Client: The target is a transcriptional activator from Bacillaceae, possibly a single domain of it: MNQKQLVVRHRLRELMVAHDIPSVQELSRRTGIYYATLLNFYHNKFNTFNNRTIATLCEFFDCRIDELIYLDKKELCGA

The starting nanobody, numbered sequentially along its chain, is: QVQLQESGGGLVQAGGSLRLSCTTSGFTRRPYIMSWFRQAPGEEREFVGAIRDLVDITDYADSVKGRFTISRDNAKNTFYLQMNSLKTEDTAVYYCAASTKVRRYVGREEAFDYWGQGTQVTVSS

The two are predicted to dock like this:
Amino acid sequence: MNQKQLVVRHRLRELMVAHDIPSVQELSRRTGIYYATLLNFYHNKFNTFNNRTIATLCEFFDCRIDELIYLDKKELCGA
Amino acid sequence: QVQLQESGGGLVQAGGSLRLSCTTSGFTRRPYIMSWFRQAPGEEREFVGAIRDLVDITDYADSVKGRFTISRDNAKNTFYLQMNSLKTEDTAVYYCAASTKVRRYVGREEAFDYWGQGTQVTVSS
Repeated sequence: MNQKQLVVRHRLRELMVAHDIPSVQELSRRTGIYYATLLNFYHNKFNTFNNRTIATLCEFFDCRIDELIYLDKKELCGA
Repeated sequence: QVQLQESGGGLVQAGGSLRLSCTTSGFTRRPYIMSWFRQAPGEEREFVGAIRDLVDITDYADSVKGRFTISRDNAKNTFYLQMNSLKTEDTAVYYCAASTKVRRYVGREEAFDYWGQGTQVTVSS
């Protein structure tokens, strides 16, 4: 009945703050990743992960992959 | 003014335990990485371990794994090193260090921008 589903979440906003990146548009300019790709990432509209995008972001932020994306639990009934 | 202040050092017999504390102040936000380093006389400063703020993951040097544990109390702005099963080889000045940047690799002094003054740990046989 009540089950928790694993979902992928991100810390893109936190990493942007840590690097003084004020917008997704600026992040796109700095990384060369298309704005629409980053915007989908930022708003949790991603159905797939482009491995290049993840690698580029980790390199840009000098972060671990689990600092950028992580598994979280979400209740299926509205969580 | 950013300050890191270590405490808890002292003399202890081999096989004993000691707990170091590092109290932080003056940061506009919690550092992304807190770390312990140590330096024995005539040697270079050596990484002991670190904890990351974003993911709460600890890393340890091989020489201390299983004996030392890093923890923190964010309400007190305090960072701890619990040292068990101490050996004479653990004798050193222990330093607390902090980075206000995210760093993929933490085993190097260059990853850290702020340092404490150090506390002496002496392990007698």

Consultant: Every structure and outcome here is computed, and none is measured.

Client: The first trial is Y32F, L54Q and V55Q. The binder's Tyr32 rests on target Ala18, its Leu54 on target Arg11 and Glu67, and its Val55 on target Asp66 and Glu67. Would the complex be more or less stable?

Consultant: Far less stable, by prediction, with no reliable binding arrangement, so the starting design stays. Polar glutamines may be poor substitutes for nonpolar side chains lying against the target.

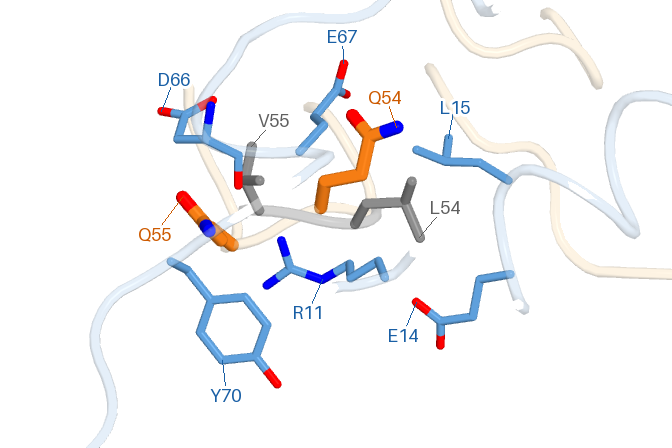
L54Q and V55Q on the earlier pose, with old side chains gray, new ones orange and target residues, including Arg11 and Glu67, blue. These views use one predicted model apiece and draw its polar contacts as dashes; the text follows the consensus of the predictions, so the two can differ.

Client: What do Y32R, Y105F and E109P do to affinity? Of these binder positions, only Tyr32 has a steady partner, target Ala18.

Consultant: Predicted affinity holds steady, and the changes are not kept. The new Arg32 only grazes target Glu14 and Ala18. Elsewhere, binder Arg29 gains a salt bridge to target Asp20 and binder Val102 meets target Glu67, perhaps offsetting the lost packing.

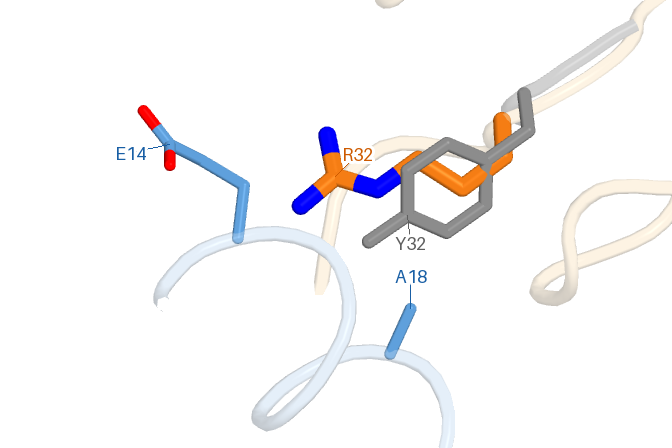
Y32R beside target Glu14 and Ala18.

Client: Do L54R and V102L weaken or strengthen binding? Binder Leu54's backbone hydrogen-bonds to target Arg11, while binder Val102, in CDR3, sits against target Leu15 and Cys63.

Consultant: They greatly weaken predicted binding and are dropped. No convincing complex emerges. Arginine might be repelled by target Arg11, or leucine might overfill the space valine occupies.

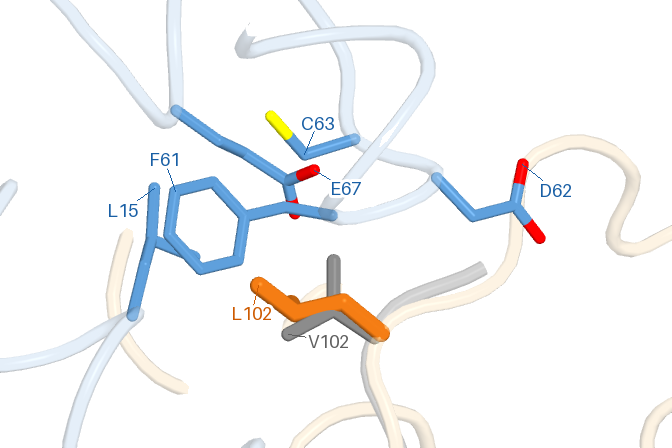
V102L on the earlier pose, near target Leu15 and Cys63.

Client: Next come Y32W, beside target Ala18, and R104G. Binder Arg104 lies against target Asp62 and Cys63, holding the aspartate by a salt bridge and a hydrogen bond between backbones. Is this variant tighter or looser than the best design so far?

Consultant: Much looser in the prediction, with no dependable placement, so it is discarded. Glycine cannot supply arginine's charge or packing, though tryptophan's bulk could also matter.

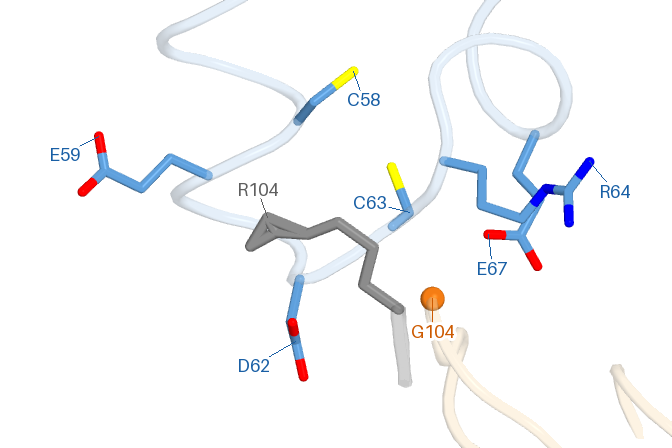
R104G near target Asp62 and Cys63.

Client: Do V55K, R103Y and R104K leave affinity intact? Binder Val55 touches target Asp66 and Glu67, while binder Arg103 skims target Asp62, the salt-bridge partner of binder Arg104.

Consultant: No, predicted affinity drops sharply, and none is retained. The nanobody's position is too uncertain for contacts to explain why, but offering lysines to acidic neighbours is apparently not enough.

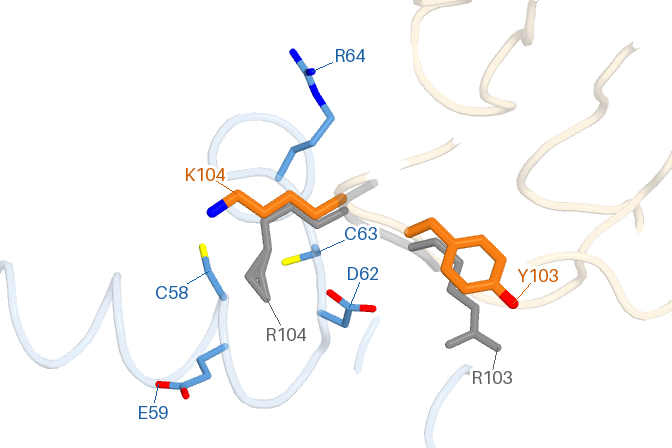
R104K and R103Y on the earlier pose, near target Asp62 and Cys63.

Client: Do R52K, L54Q and R104K reduce the binder's hold? Its Arg52 lies against target Arg64 and forms a salt bridge with target Glu67. Its Leu54 meets target Arg11, and its Arg104 target Asp62.

Consultant: Yes, the modelled hold is greatly reduced, with no credible docking, and the starting design remains. Lysine keeps the charge but lacks arginine's flat, hydrogen-bonding head, which these sites may need. Losing the leucine could equally be responsible.

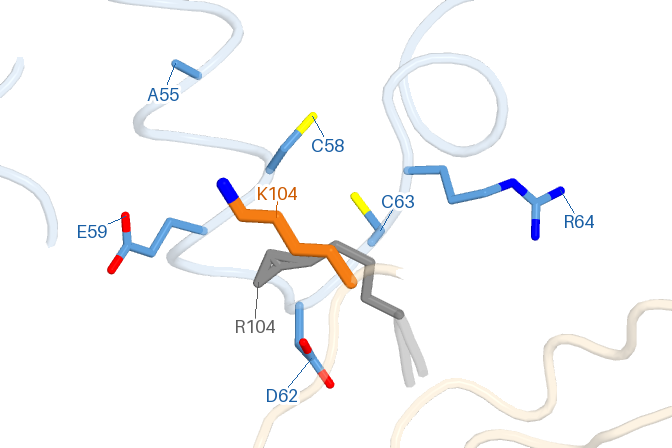
R104K near target Asp62, Cys63 and Arg64.

Client: With D53V, I57R and V102T, would the complex be more or less stable? Binder Asp53 has no steady partner, binder Ile57 brushes target Arg64 and Asp66, and binder Val102 contacts target Leu15 and Cys63.

Consultant: More stable, as computed, and all three carry forward. Binder Thr102 keeps that packing and adds hydrogen bonds to target His19 and the backbone of target Phe61. A valine-sized residue with a hydroxyl plausibly suits this partly polar spot. Binder Arg57 forms a salt bridge with target Asp66, despite the positive target Arg64 nearby.

Elsewhere, binder Arg29 pairs with target Asp20, binder Lys101 meets target His19, and binder Leu54 trades target Glu67 for Glu14. No single change can take the credit.

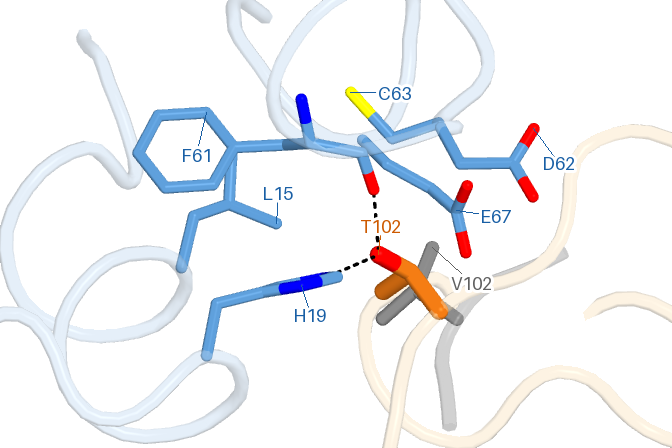
V102T among target Leu15, His19, Phe61 and Cys63.

Client: What do Y32H, V55E and R104H do to affinity? The outgoing residues touch target Ala18, Glu67 and Asp62, respectively.

Consultant: They lower predicted affinity steeply and are rejected. No trustworthy arrangement appears. Glutamate may be repelled by target Glu67, and the shorter, mostly neutral histidine is unlikely to preserve the salt bridge to target Asp62.

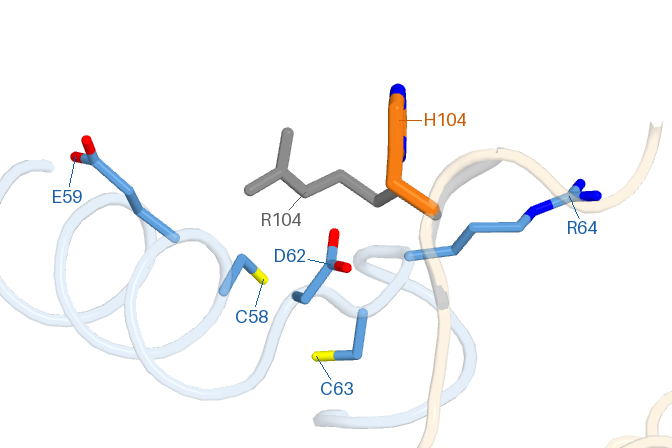
R104H on the earlier pose, near target Asp62 and Cys63.

Client: Do R29N and V55H weaken or strengthen binding? Binder Arg29 bonds to target Asp20 and the backbone of target Ala18, and binder Val55 leans on target Glu67.

Consultant: Modelled binding weakens greatly, so neither stays. Binder Asn29 has no lasting contact, while binder His55 lies against target Asp66 and Glu67, hydrogen-bonding to the former. The lost salt bridge may outweigh that gain.

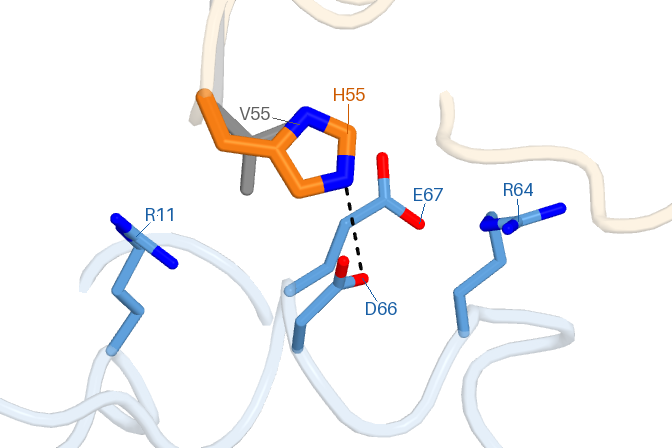
V55H beside target Asp66 and Glu67.

Client: Is a variant with R57W, T100A and R104K tighter or looser? Binder Arg57 and Arg104 pair with target Asp66 and Asp62, respectively, and binder Thr100 just reaches target Ala18.

Consultant: Looser, by prediction, and it is set aside. Binder Trp57 finds no steady partner, and binder Ala100 still grazes the target. Binder Lys104 keeps the backbone hydrogen bonds and packing but not the salt bridge. Binder Leu54 and Thr102 also lose some packing. The missing charge pairs are a likely cause.

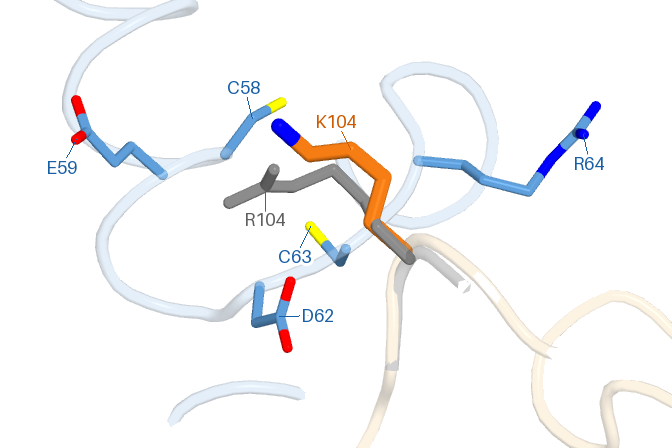
R104K beside target Asp62 and Cys63.

Client: Do D59Y and T102K leave affinity intact? Binder Asp59 lightly touches target Arg64, and binder Thr102 nestles among target Leu15, His19, Phe61 and Cys63.

Consultant: No, expected affinity falls a long way, and both are dropped. The complex has no well-defined geometry. A long, charged lysine probably fits badly where threonine sits, although the tyrosine may contribute.

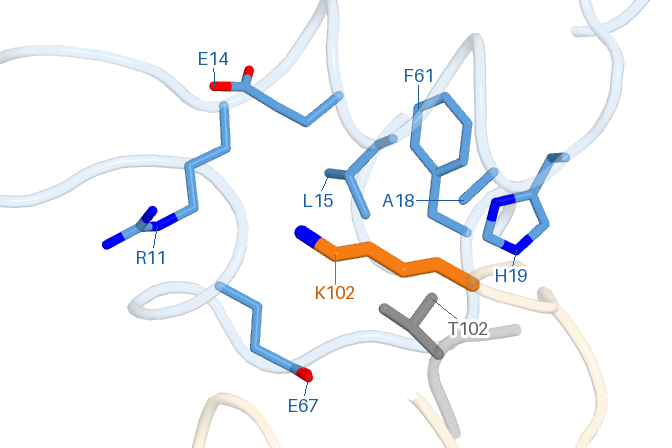
T102K near target Leu15, His19 and Phe61.

Client: Do R29E and Y32R reduce the hold? Binder Arg29 pairs with target Asp20, and binder Tyr32 covers target Ala18.

Consultant: Yes, the predicted hold is reduced, so the pair is not adopted. Binder Arg32 keeps the packing and hydrogen-bonds to the backbone of target Glu14. Binder Glu29, however, puts negative charge beside target Asp20, probably turning attraction into repulsion.

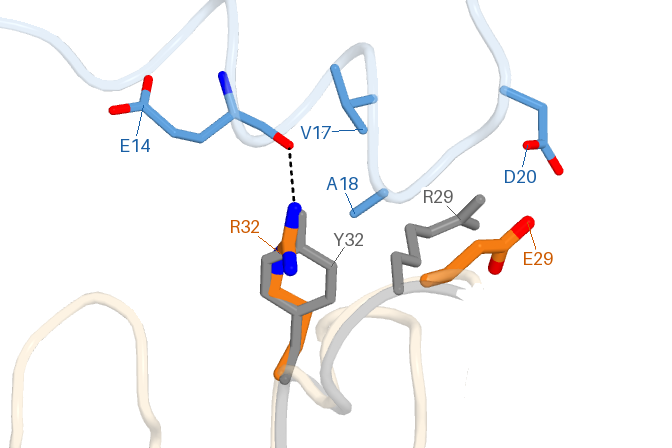
R29E and Y32R near target Glu14, Ala18 and Asp20.

Client: Would D59E, T100F and T102M make the complex more or less stable? Binder Asp59 and Thr100 make only glancing contacts, while binder Thr102 hydrogen-bonds to target His19 and Phe61.

Consultant: Far less stable, as modelled, and none is kept. Binder Glu59 gains a salt bridge to target Arg64, but binder Phe100 has no steady contact. Binder Met102 touches target Leu15 and Glu67 without threonine's hydrogen bonds. Binder Arg29 loses its salt bridge and binder Lys101 its packing, suggesting that the larger residues disturb the wider fit.

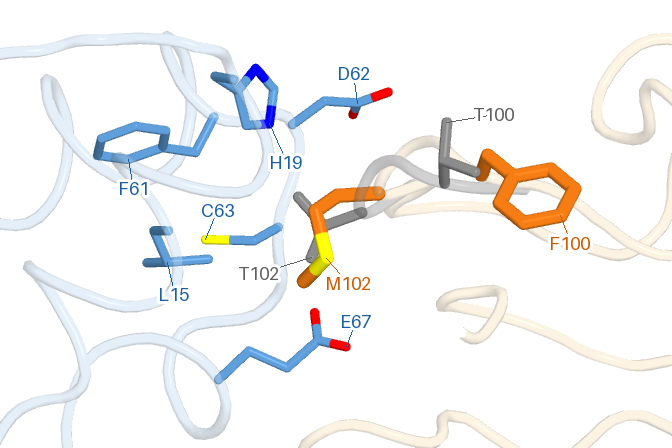
T102M and T100F with target Leu15, His19 and Glu67.

Client: What do Y32R, M34L and V106I do to affinity? Binder Tyr32 rests on target Ala18, while binder Met34 and Val106 have no regular contact.

Consultant: They raise predicted affinity, giving the best design so far. Binder Arg32 stays on target Ala18 and adds a hydrogen bond to the backbone of target Glu14. That may help, but earlier trials containing Y32R show no gain. Binder Leu34 and Ile106 have no steady partners, so any benefit from them is presumably indirect.

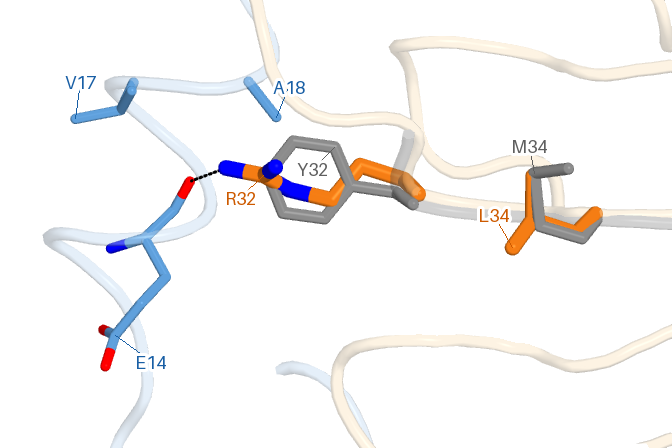
Y32R and M34L with target Glu14, Val17 and Ala18.

Client: Do R32M and G107T weaken or strengthen binding? Binder Arg32 has those contacts with target Glu14 and Ala18, and binder Gly107 has none that persist.

Consultant: They strengthen computed binding, and both carry forward. Binder Met32 lies on target Ala18 without the hydrogen bond, and binder Thr107 gains no partner. A nonpolar chain may suit the alanine's methyl group, but the contacts alone do not explain the gain.

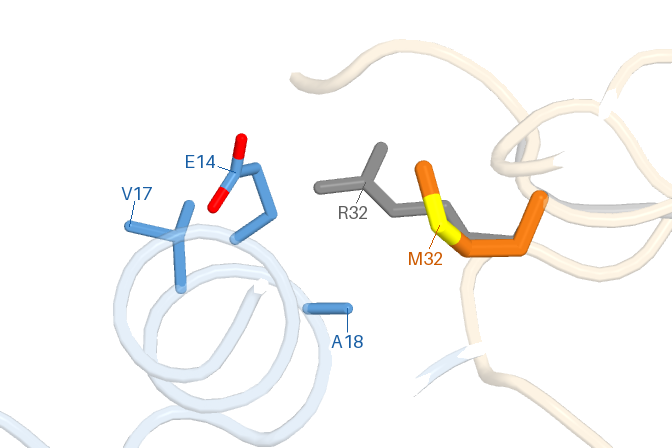
R32M beside target Glu14 and Ala18.

Client: P31I and T107G change binder residues with no steady target contact. Is that variant tighter or looser?

Consultant: Neither; predicted affinity about matches the best design so far, which stays. The replacements also find no partners. This hints that binder Met32 matters more than Thr107 in the previous gain, though P31I clouds the comparison.

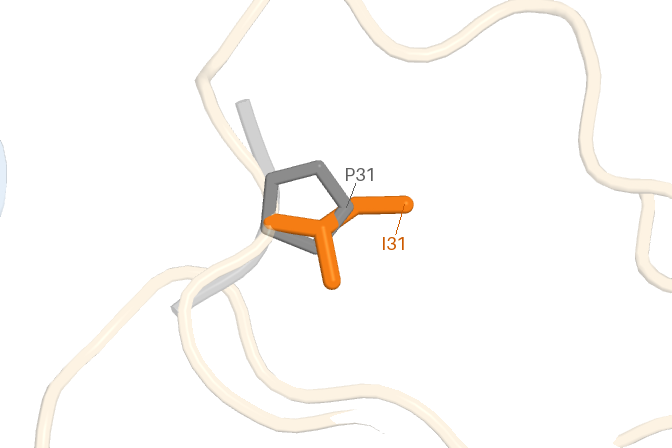
P31I, with no target residue near enough to draw.

Client: Do L54R, R57W and K101H leave affinity intact? Binder Leu54 now lies against target Arg11, Glu14 and Leu15. Binder Arg57 is near target Arg64, no longer paired with target Asp66, and binder Lys101 touches target His19.

Consultant: No, predicted affinity plunges, and the changes are discarded. No reliable complex forms. Arginine may suit the leucine's packing site poorly, but the other changes could share the blame.

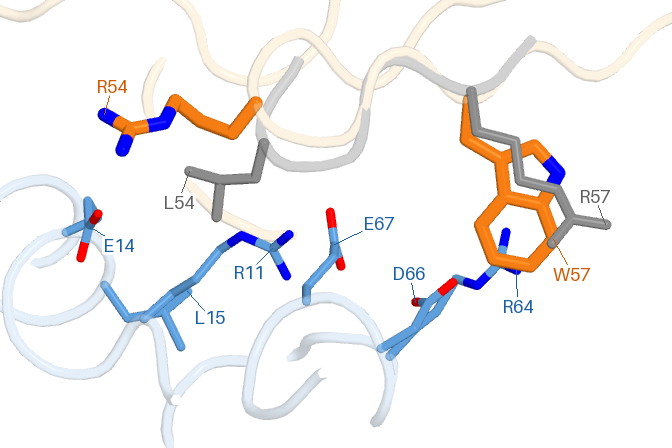
L54R and R57W on the earlier pose, near target Arg11, Leu15 and Arg64.

Client: Do R52D and L54A reduce the hold? Binder Arg52 has its salt bridge to target Glu67, and binder Leu54 its packing against target Arg11, Glu14 and Leu15.

Consultant: Yes, the expected hold is far weaker, with no clear placement, so neither is kept. Aspartate would probably repel target Glu67, and alanine may be too small to replace leucine's packing.

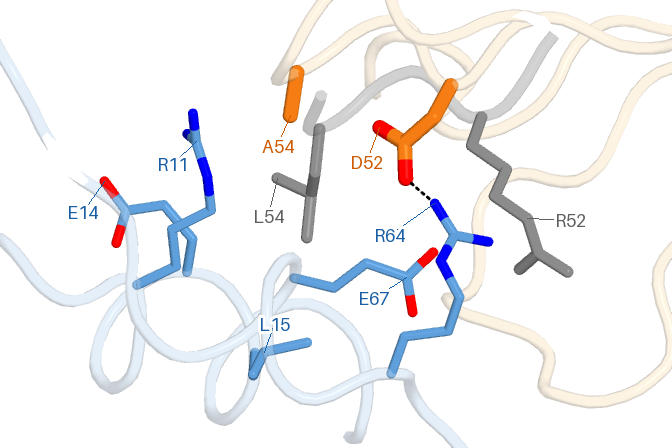
L54A and R52D near target Arg11, Leu15, Arg64 and Glu67.

Client: Which design is best overall?

Consultant: The one carrying Y32M, M34L, D53V, I57R, V102T, V106I and G107T. It has a confidently modelled interface and is predicted to bind far better than the start: QVQLQESGGGLVQAGGSLRLSCTTSGFTRRPMILSWFRQAPGEEREFVGAIRVLVDRTDYADSVKGRFTISRDNAKNTFYLQMNSLKTEDTAVYYCAASTKTRRYITREEAFDYWGQGTQVTVSS

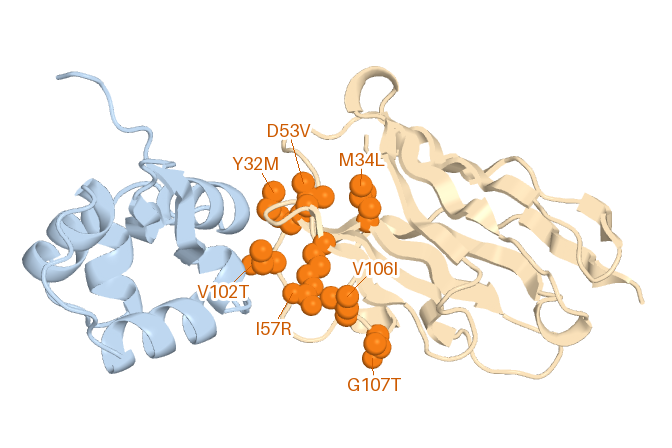
The whole final complex, with the target pale blue, the binder pale orange and side chains that differ from the start as orange spheres.

Client: What does this target want from a binder?

Consultant: In the binder's CDR3, the predictions favor a small, hydroxyl-bearing Thr102, packed against target Leu15 and Cys63 and hydrogen-bonded to target His19 and Phe61. Binder Arg104 supplies a salt bridge to target Asp62, whose backbone pairs with those of binder Arg103 and Arg104. Binder Lys101 rests on target His19.

In CDR2, they favor nonpolar binder Leu54 against target Arg11, Glu14 and Leu15, and compact binder Val55 against target Asp66 and Glu67. Binder Arg52 and Asp59 offer opposite charges to target Glu67 and Arg64. In CDR1, they favor binder Arg29 facing target Asp20, while position 32 accepts several side chains over target Ala18, with methionine in the best design.

They disfavor variants that enlarge binder residue 102, put polar or charged residues at 54 or 55, or replace the arginines at 29, 52 or 104, even with lysine at the latter two. Because every trial combines changes, each of these preferences is an inference.